Reshaping a nanobody against a Polynucleobacter helix-turn-helix regulator

The target is a helix-turn-helix transcriptional regulator from an unclassified Polynucleobacter, or possibly one domain of it: MTIKSRNVTSEELQGYKRPKAVCAQYPISPASLWRKVKNGSFPKPVKLSEGITAFKILDLAEWEKDPLNYKAKP

The starting binder is a nanobody: QVQLVESGGGLVQAGDSLRLSCAASGLTYSIAAMGWFRQAPGREREFVASILWLTGIAYGTDSVKGRFAISRDNAKNTMYLQMNSLKPEDTAVYYCAARTLSSTGREYHYWGQGTQVTVSS

Predicted structure:
Amino acid sequence: MTIKSRNVTSEELQGYKRPKAVCAQYPISPASLWRKVKNGSFPKPVKLSEGITAFKILDLAEWEKDPLNYKAKP
Amino acid sequence: QVQLVESGGGLVQAGDSLRLSCAASGLTYSIAAMGWFRQAPGREREFVASILWLTGIAYGTDSVKGRFAISRDNAKNTMYLQMNSLKPEDTAVYYCAARTLSSTGREYHYWGQGTQVTVSS
């Protein structure tokens, strides 16, 4: 058995995290989160369906590697 | 002032389990990642396991894979290391380390005082 924490698998690398969860666990206010998204200092979310927006786990992991210097992809 | 406080160490026998905790306090910036390192007498400090704070993605050195599990509780700013099937070679002082969202790169800038784990045969 590998280390038990939530190891990233191929399936989890395609997973998503909802904005509410990001705000609670960062933690960060919603206003600050969306400001960072707008100015490119945090990953851009994707729309999964009408009314549902989420962040790709892969994008969040890249941001976590060096948050201060993160620049979002165009 | 940032403080990392480890707990849960002790003396156990081979095959036993221990759970280490590391509580972070005095943080000016949010945690980006936390990790466990260990150092046995006369040896260099070595990486054991780490966890990215937001995503929960974990990494571990090969010698502990399948035996140790790392987890975190974002609300309590606390990281855990569940150590199972302990071996005498796991004997070491275990250090908690953290980097924050203000840190550049992947270097750990905050360190705890360490907790002793001793595994007798």
């Amino acid at each position: 058995m590998t280390i038990k924490s939530r190891n990233v698998t191929s399936e989890e690398l395609q997973g998503y995290k909802r904005p509410k969860a990001v705000c609670a666990q960062y933690p960060i206010s919603p206003a600050s989160l969306w400001r960072k998204v707008k100015n490119g200092s945090f990953p851009k979310p994707v729309k999964l369906s009408e009314g549902i927006t989420a962040f790709k786990i892969l994008d969040l992991a890249e941001w976590e590697k060096d948050p201060l210097n993160y620049k979002a992809k165009p | 002032q940032v403080q990392l406080v480890e707990s849960g160490g002790g003396l156990v026998q081979a095959g036993d389990s221990l759970r280490l905790s590391c509580a972070a306090s005095g943080l000016t910036y949010s945690i980006a990642a936390m990790g466990w390192f260990r150092q046995a007498p006369g040896r260099e400090r070595e990486f054991v396991a780490s966890i990215l704070w937001l995503t929960g993605i974990a990494y571990g050195t090969d010698s502990v894979k399948g035996r140790f599990a790392i987890s975190r509780d974002n609300a309590k700013n606390t990281m855990y290391l569940q150590m199972n099937s302990l071996k005498p070679e796991d004997t070491a002082v275990y250090y908690c380390a953290a980097r924050t969202l203000s840190s550049t790169g992947r270097e750990y800038h905050y360190w705890g005082q360490g907790t002793q784990v001793t595994v007798s045969s």

Numbering runs sequentially along each chain, without an antibody scheme. The largely helical site spans target residues around K17 to P27 and I57 to N69. The binder's CDR2 loop hydrogen-bonds to target E64, while CDR3 lies against target Y26, W63 and P67. All structures and binding effects here are computed, and none has been checked by experiment. Each variant is made from the template, the best design so far.

Q: What do R99G and S102D do in the binder's CDR3?

A: Predicted affinity falls, and the template stays. R99 hydrogen-bonds to the backbone of target E64, while S102 grazes target L68. The variant has no reliable pose, but glycine cannot supply arginine's side-chain bond, a plausible cost.

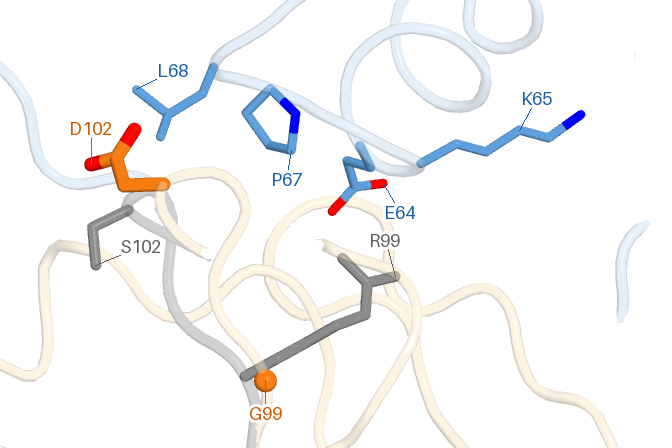
R99G and S102D overlaid on the template's pose near target E64 and L68, with old side chains gray, new ones orange and target residues blue. In every panel, a dashed line is a polar contact in that particular model; the text counts only contacts that most of the models share.

Q: How does the binder fare with Y29N in CDR1 and W53Q in CDR2?

A: Predicted affinity rises sharply, and this variant becomes the template. Y29 has no stable contact, whereas N29 brushes target Q25, Y26 and P27. Q53 keeps the backbone hydrogen bond to target E64 and adds packing against target Q25. Binder L54 gains packing with target Y26 and loses it with K17, W63 and E64. Smaller polar side chains may fit this edge better than bulky rings, though neither replacement is tested alone.

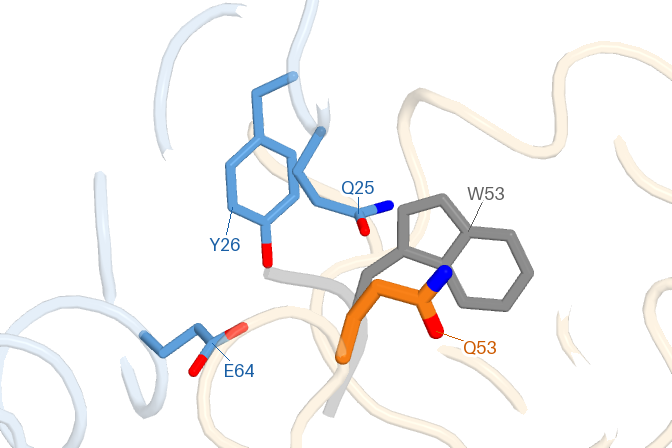
W53Q beside target Q25, Y26 and E64.

Q: What follows from L54A and S103T?

A: The pair is predicted to weaken binding greatly and is discarded. Binder L54 nestles against target V22, Q25, Y26 and L60, while S103 only skims target D66 and L68. No dependable pose emerges; alanine is probably too short to fill leucine's place.

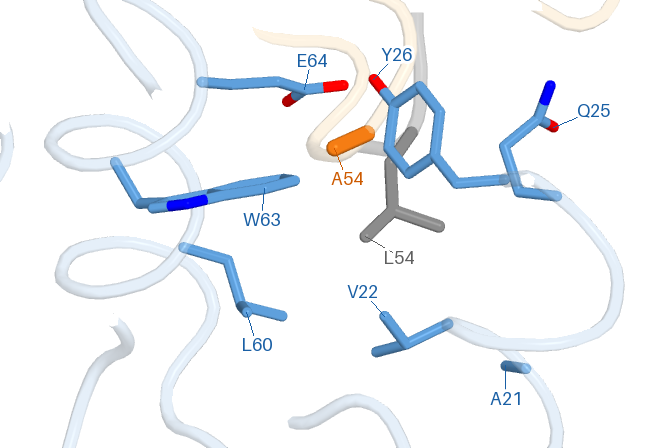
L54A overlaid on the template's pose near target V22, Q25, Y26 and L60.

Q: What happens with Q53S and I57P in the binder?

A: Predicted affinity falls steeply, so the template stands. Q53 rests against target Q25, and binder I57 against target V8 and L13. The variant's placement is uncertain. Serine has less reach, and proline may distort the CDR2 backbone.

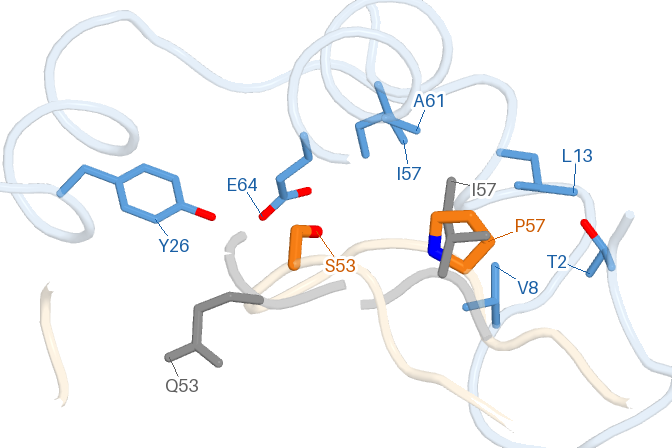
Q53S and I57P overlaid on the template's pose near target V8, L13 and E64.

Q: How do A58L and G105R compare with the template?

A: They are expected to reduce affinity and are not kept. Binder position 58 trades target I3 and N7 for M1. G105's backbone hydrogen bond to target D66 gives way to a glancing arginine contact. That loss may outweigh new packing between binder I57 and target I57, and the easing of a like-charge approach between binder R106 and target K65.

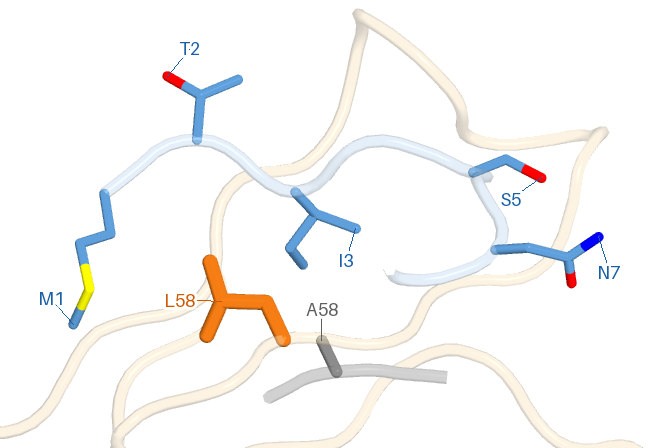
A58L beside target M1, I3 and N7.

Q: What is the effect of I31V with L54V?

A: A large fall in predicted affinity leaves the template unchanged. Binder I31 has only marginal contact with target Y26, whereas L54 is well packed. Without a trustworthy pose the cause is uncertain, but shorter, beta-branched valine may miss the surface that leucine reaches.

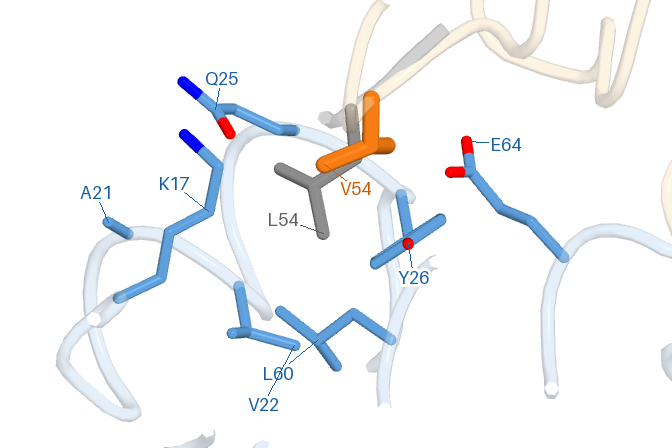
L54V among target V22, Q25, Y26 and L60.

Q: What comes of T55Y and A58F?

A: They are expected to reduce affinity substantially and are dropped. Binder T55 sits against target I57, L60 and A61 and bonds to E64 through both backbone and side chain. Binder A58 meets target I3 and N7. The variant cannot be placed reliably; the rings may crowd these spaces, and tyrosine is unlikely to reproduce threonine's short hydroxyl reach.

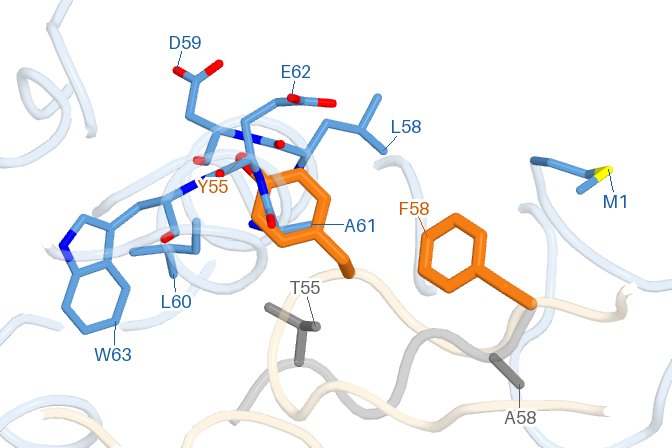
T55Y and A58F overlaid on the template's pose near target M1, L60 and A61.

Q: How does the design respond to R99W and G105D?

A: Predicted affinity drops heavily, and neither is retained. Binder R99 bonds to the backbone of target E64 and K65, and G105 to target D66. No clear pose results. Tryptophan probably cannot mimic arginine's bonding, and aspartate may be repelled by target D66.

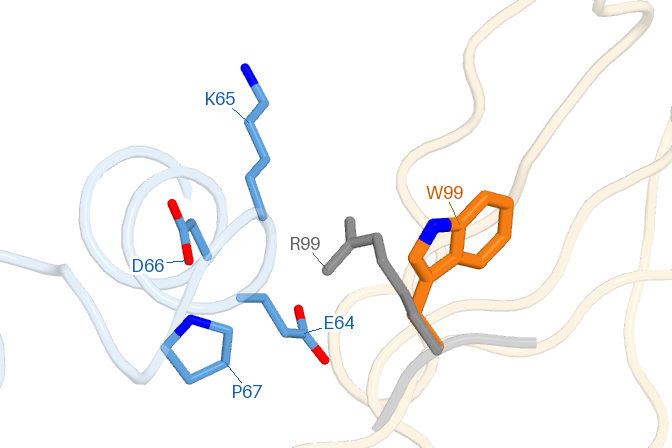
R99W overlaid on the template's pose near target E64, K65 and D66.

Q: What do S30N and T104N bring?

A: They are predicted to strengthen binding, and both enter the template. Binder S30 lacks a steady contact, while N30 lightly meets target P27. Binder position 104 goes from grazing target D66, L68 and N69 to grazing only N69. Binder R106 also no longer sits close to target K65. Reduced repulsion may help, since the faint direct contacts explain little.

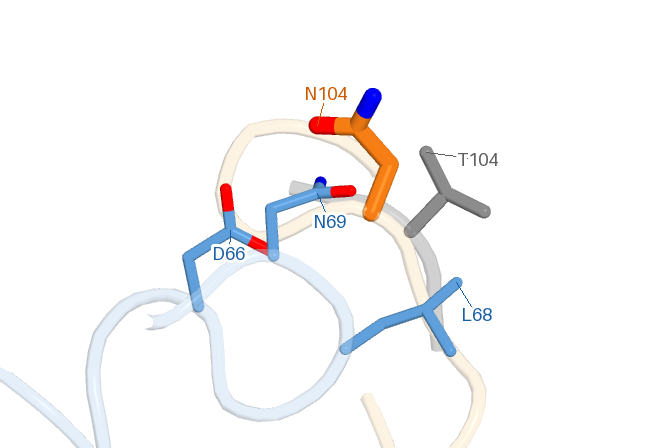
T104N beside target D66, L68 and N69.

Q: What happens when the binder takes N29Y and I57P?

A: Predicted affinity falls far below the template's, and both are set aside. N29 now packs against target P27, while binder I57 skims target I57, L58 and A61. The variant has no settled pose. A ring at 29 or a backbone constrained by proline could be responsible.

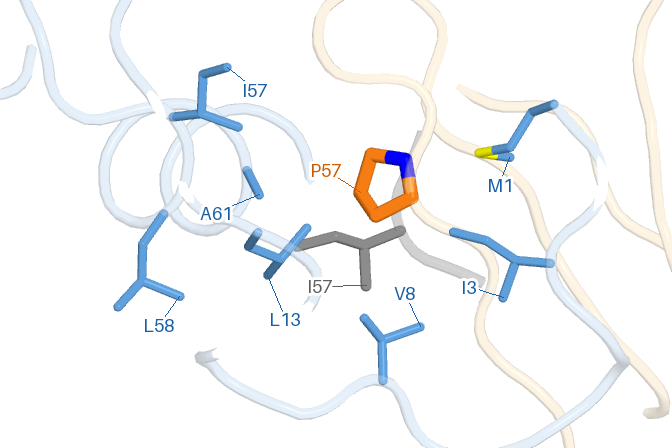
Binder I57P near target I57, L58 and A61.

Q: What is the result of L101N and G105K?

A: They are predicted to weaken binding markedly, so the template holds. Binder L101 covers target Y26, P27, W63 and P67, and G105 bonds to target D66. The new contacts are unresolved, but polar asparagine seems ill suited to this aromatic and proline surface, and lysine adds positive charge near target K65.

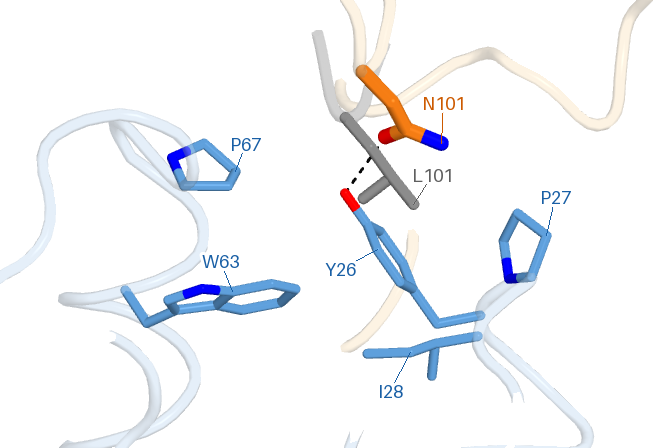
L101N against target Y26, P27, W63 and P67.

Q: How does N29Y fare alongside A32N?

A: Predicted affinity falls sharply, and the variant is rejected. Binder N29 lies against target P27, and A32 just reaches target Y26, E64 and P67. No reliable pose shows the cause. The earlier loss with N29Y casts suspicion on tyrosine, although N32 could also crowd the interface.

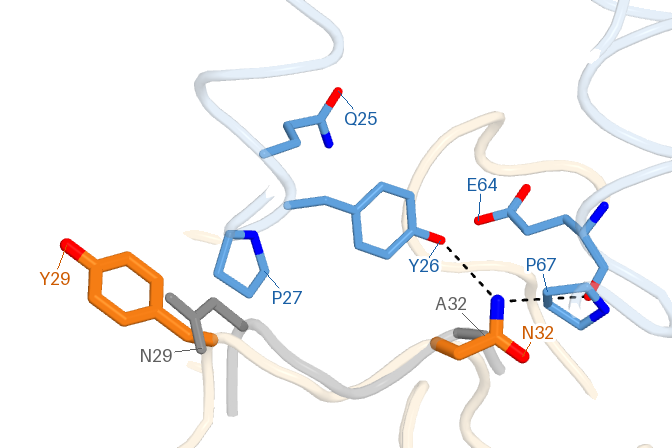
N29Y and A32N near target Y26, P27, E64 and P67.

Q: What do I57V and G105E do to the binder?

A: They are expected to enhance affinity and are carried forward. The pose shifts: V57 packs against target A61, replacing isoleucine's light contacts, and E105 packs against target K65 in place of glycine's bond to target D66. Binder N30 and N104 settle against target P27 and D66, respectively. Meanwhile L54 loses target L60, and R99 its bond to target K65. Glutamate may complement the lysine's charge, but the two replacements cannot be separated.

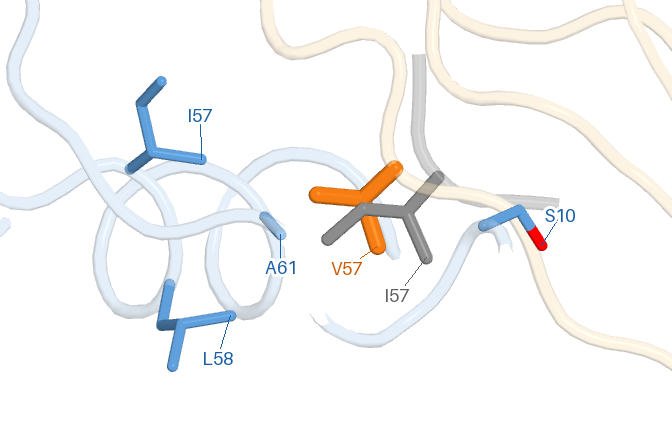
Binder I57V near target I57, L58 and A61.

Q: What changes with N30K and Q53S?

A: Predicted affinity falls, and the template is kept. K30 loses asparagine's packing against target P27. S53 preserves the backbone bond to target E64, and binder L54 regains target L60. The lost contact at 30 is the more visible explanation, though serine may contribute.

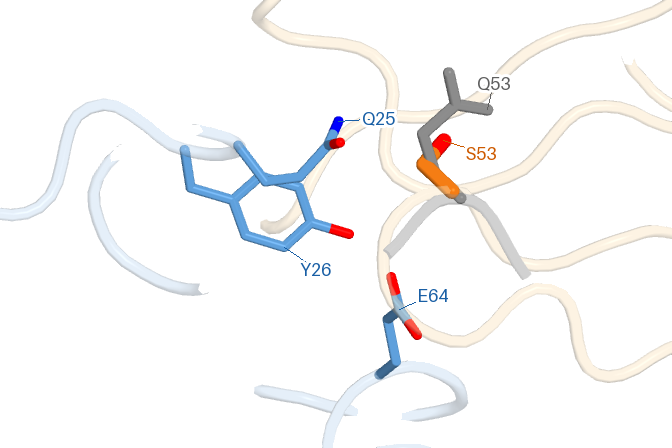
Q53S beside target Q25, Y26 and E64.

Q: How do N29F and N104S affect the design?

A: They are expected to reduce affinity greatly and are not adopted. F29 still meets target P27, but S104 only grazes target D66 and N69, where asparagine packs against D66. Binder N30 loses packing with target P27, and L101 with target P67. The ring may displace its neighbors, at a cost not repaid when R99 regains its bond to target K65 and E105 meets target D66.

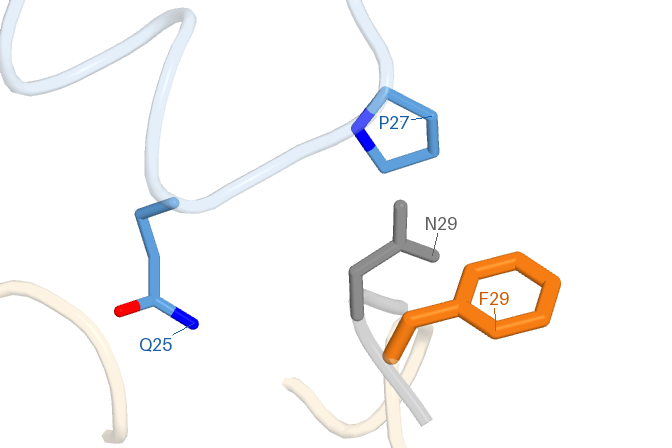
N29F beside target Q25 and P27.

Q: What follows from L54Y and N104H?

A: Predicted affinity falls steeply, and the template remains. Binder L54 fits against target K17, V22, Q25 and Y26, with backbone bonds to Y26 and E64; binder N104 rests on target D66. The variant finds no dependable pose. Tyrosine may be too bulky for leucine's space, with histidine's share unknown.

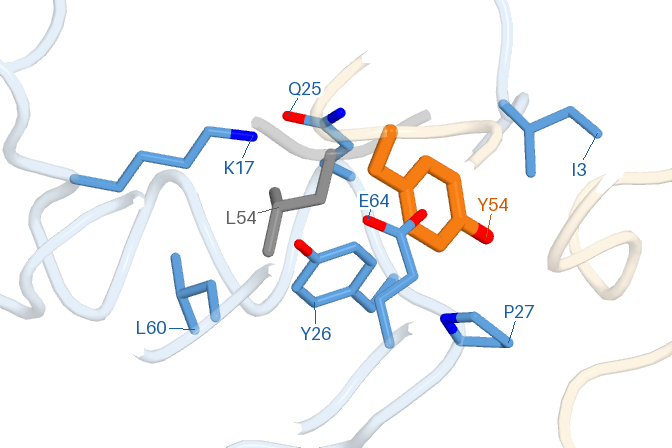
L54Y among target K17, Q25, Y26 and E64.

The best design carries Y29N, S30N, W53Q, I57V, T104N and G105E, and has a confidently modeled interface and far higher predicted affinity than the start: QVQLVESGGGLVQAGDSLRLSCAASGLTNNIAAMGWFRQAPGREREFVASILQLTGVAYGTDSVKGRFAISRDNAKNTMYLQMNSLKPEDTAVYYCAARTLSSNEREYHYWGQGTQVTVSS

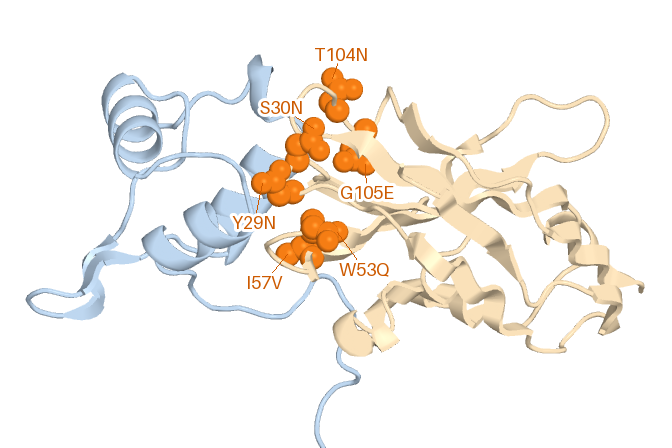
The final complex, with the target pale blue, the binder pale orange and side chains that differ from the start as orange spheres.

The predictions favor a binder that surrounds target E64 with hydrogen bonds, from its backbone at 53 to 55 and the side chains of T55 and R99. They favor leucine at 54 against target V22, Q25 and Y26, and at 101 against target Y26, W63 and P67. Around this core, they prefer asparagines at 29 and 30 beside target P27, glutamine at 53, valine at 57, asparagine at 104 and glutamate at 105 beside target K65.

They disfavor binders with aromatic rings at 29 or 55, a resized side chain at 54, proline at 57, bulk at 58, no arginine at 99, a polar residue at 101 or positive charge at 105. Because the replacements all come in pairs, each single-position preference remains an inference.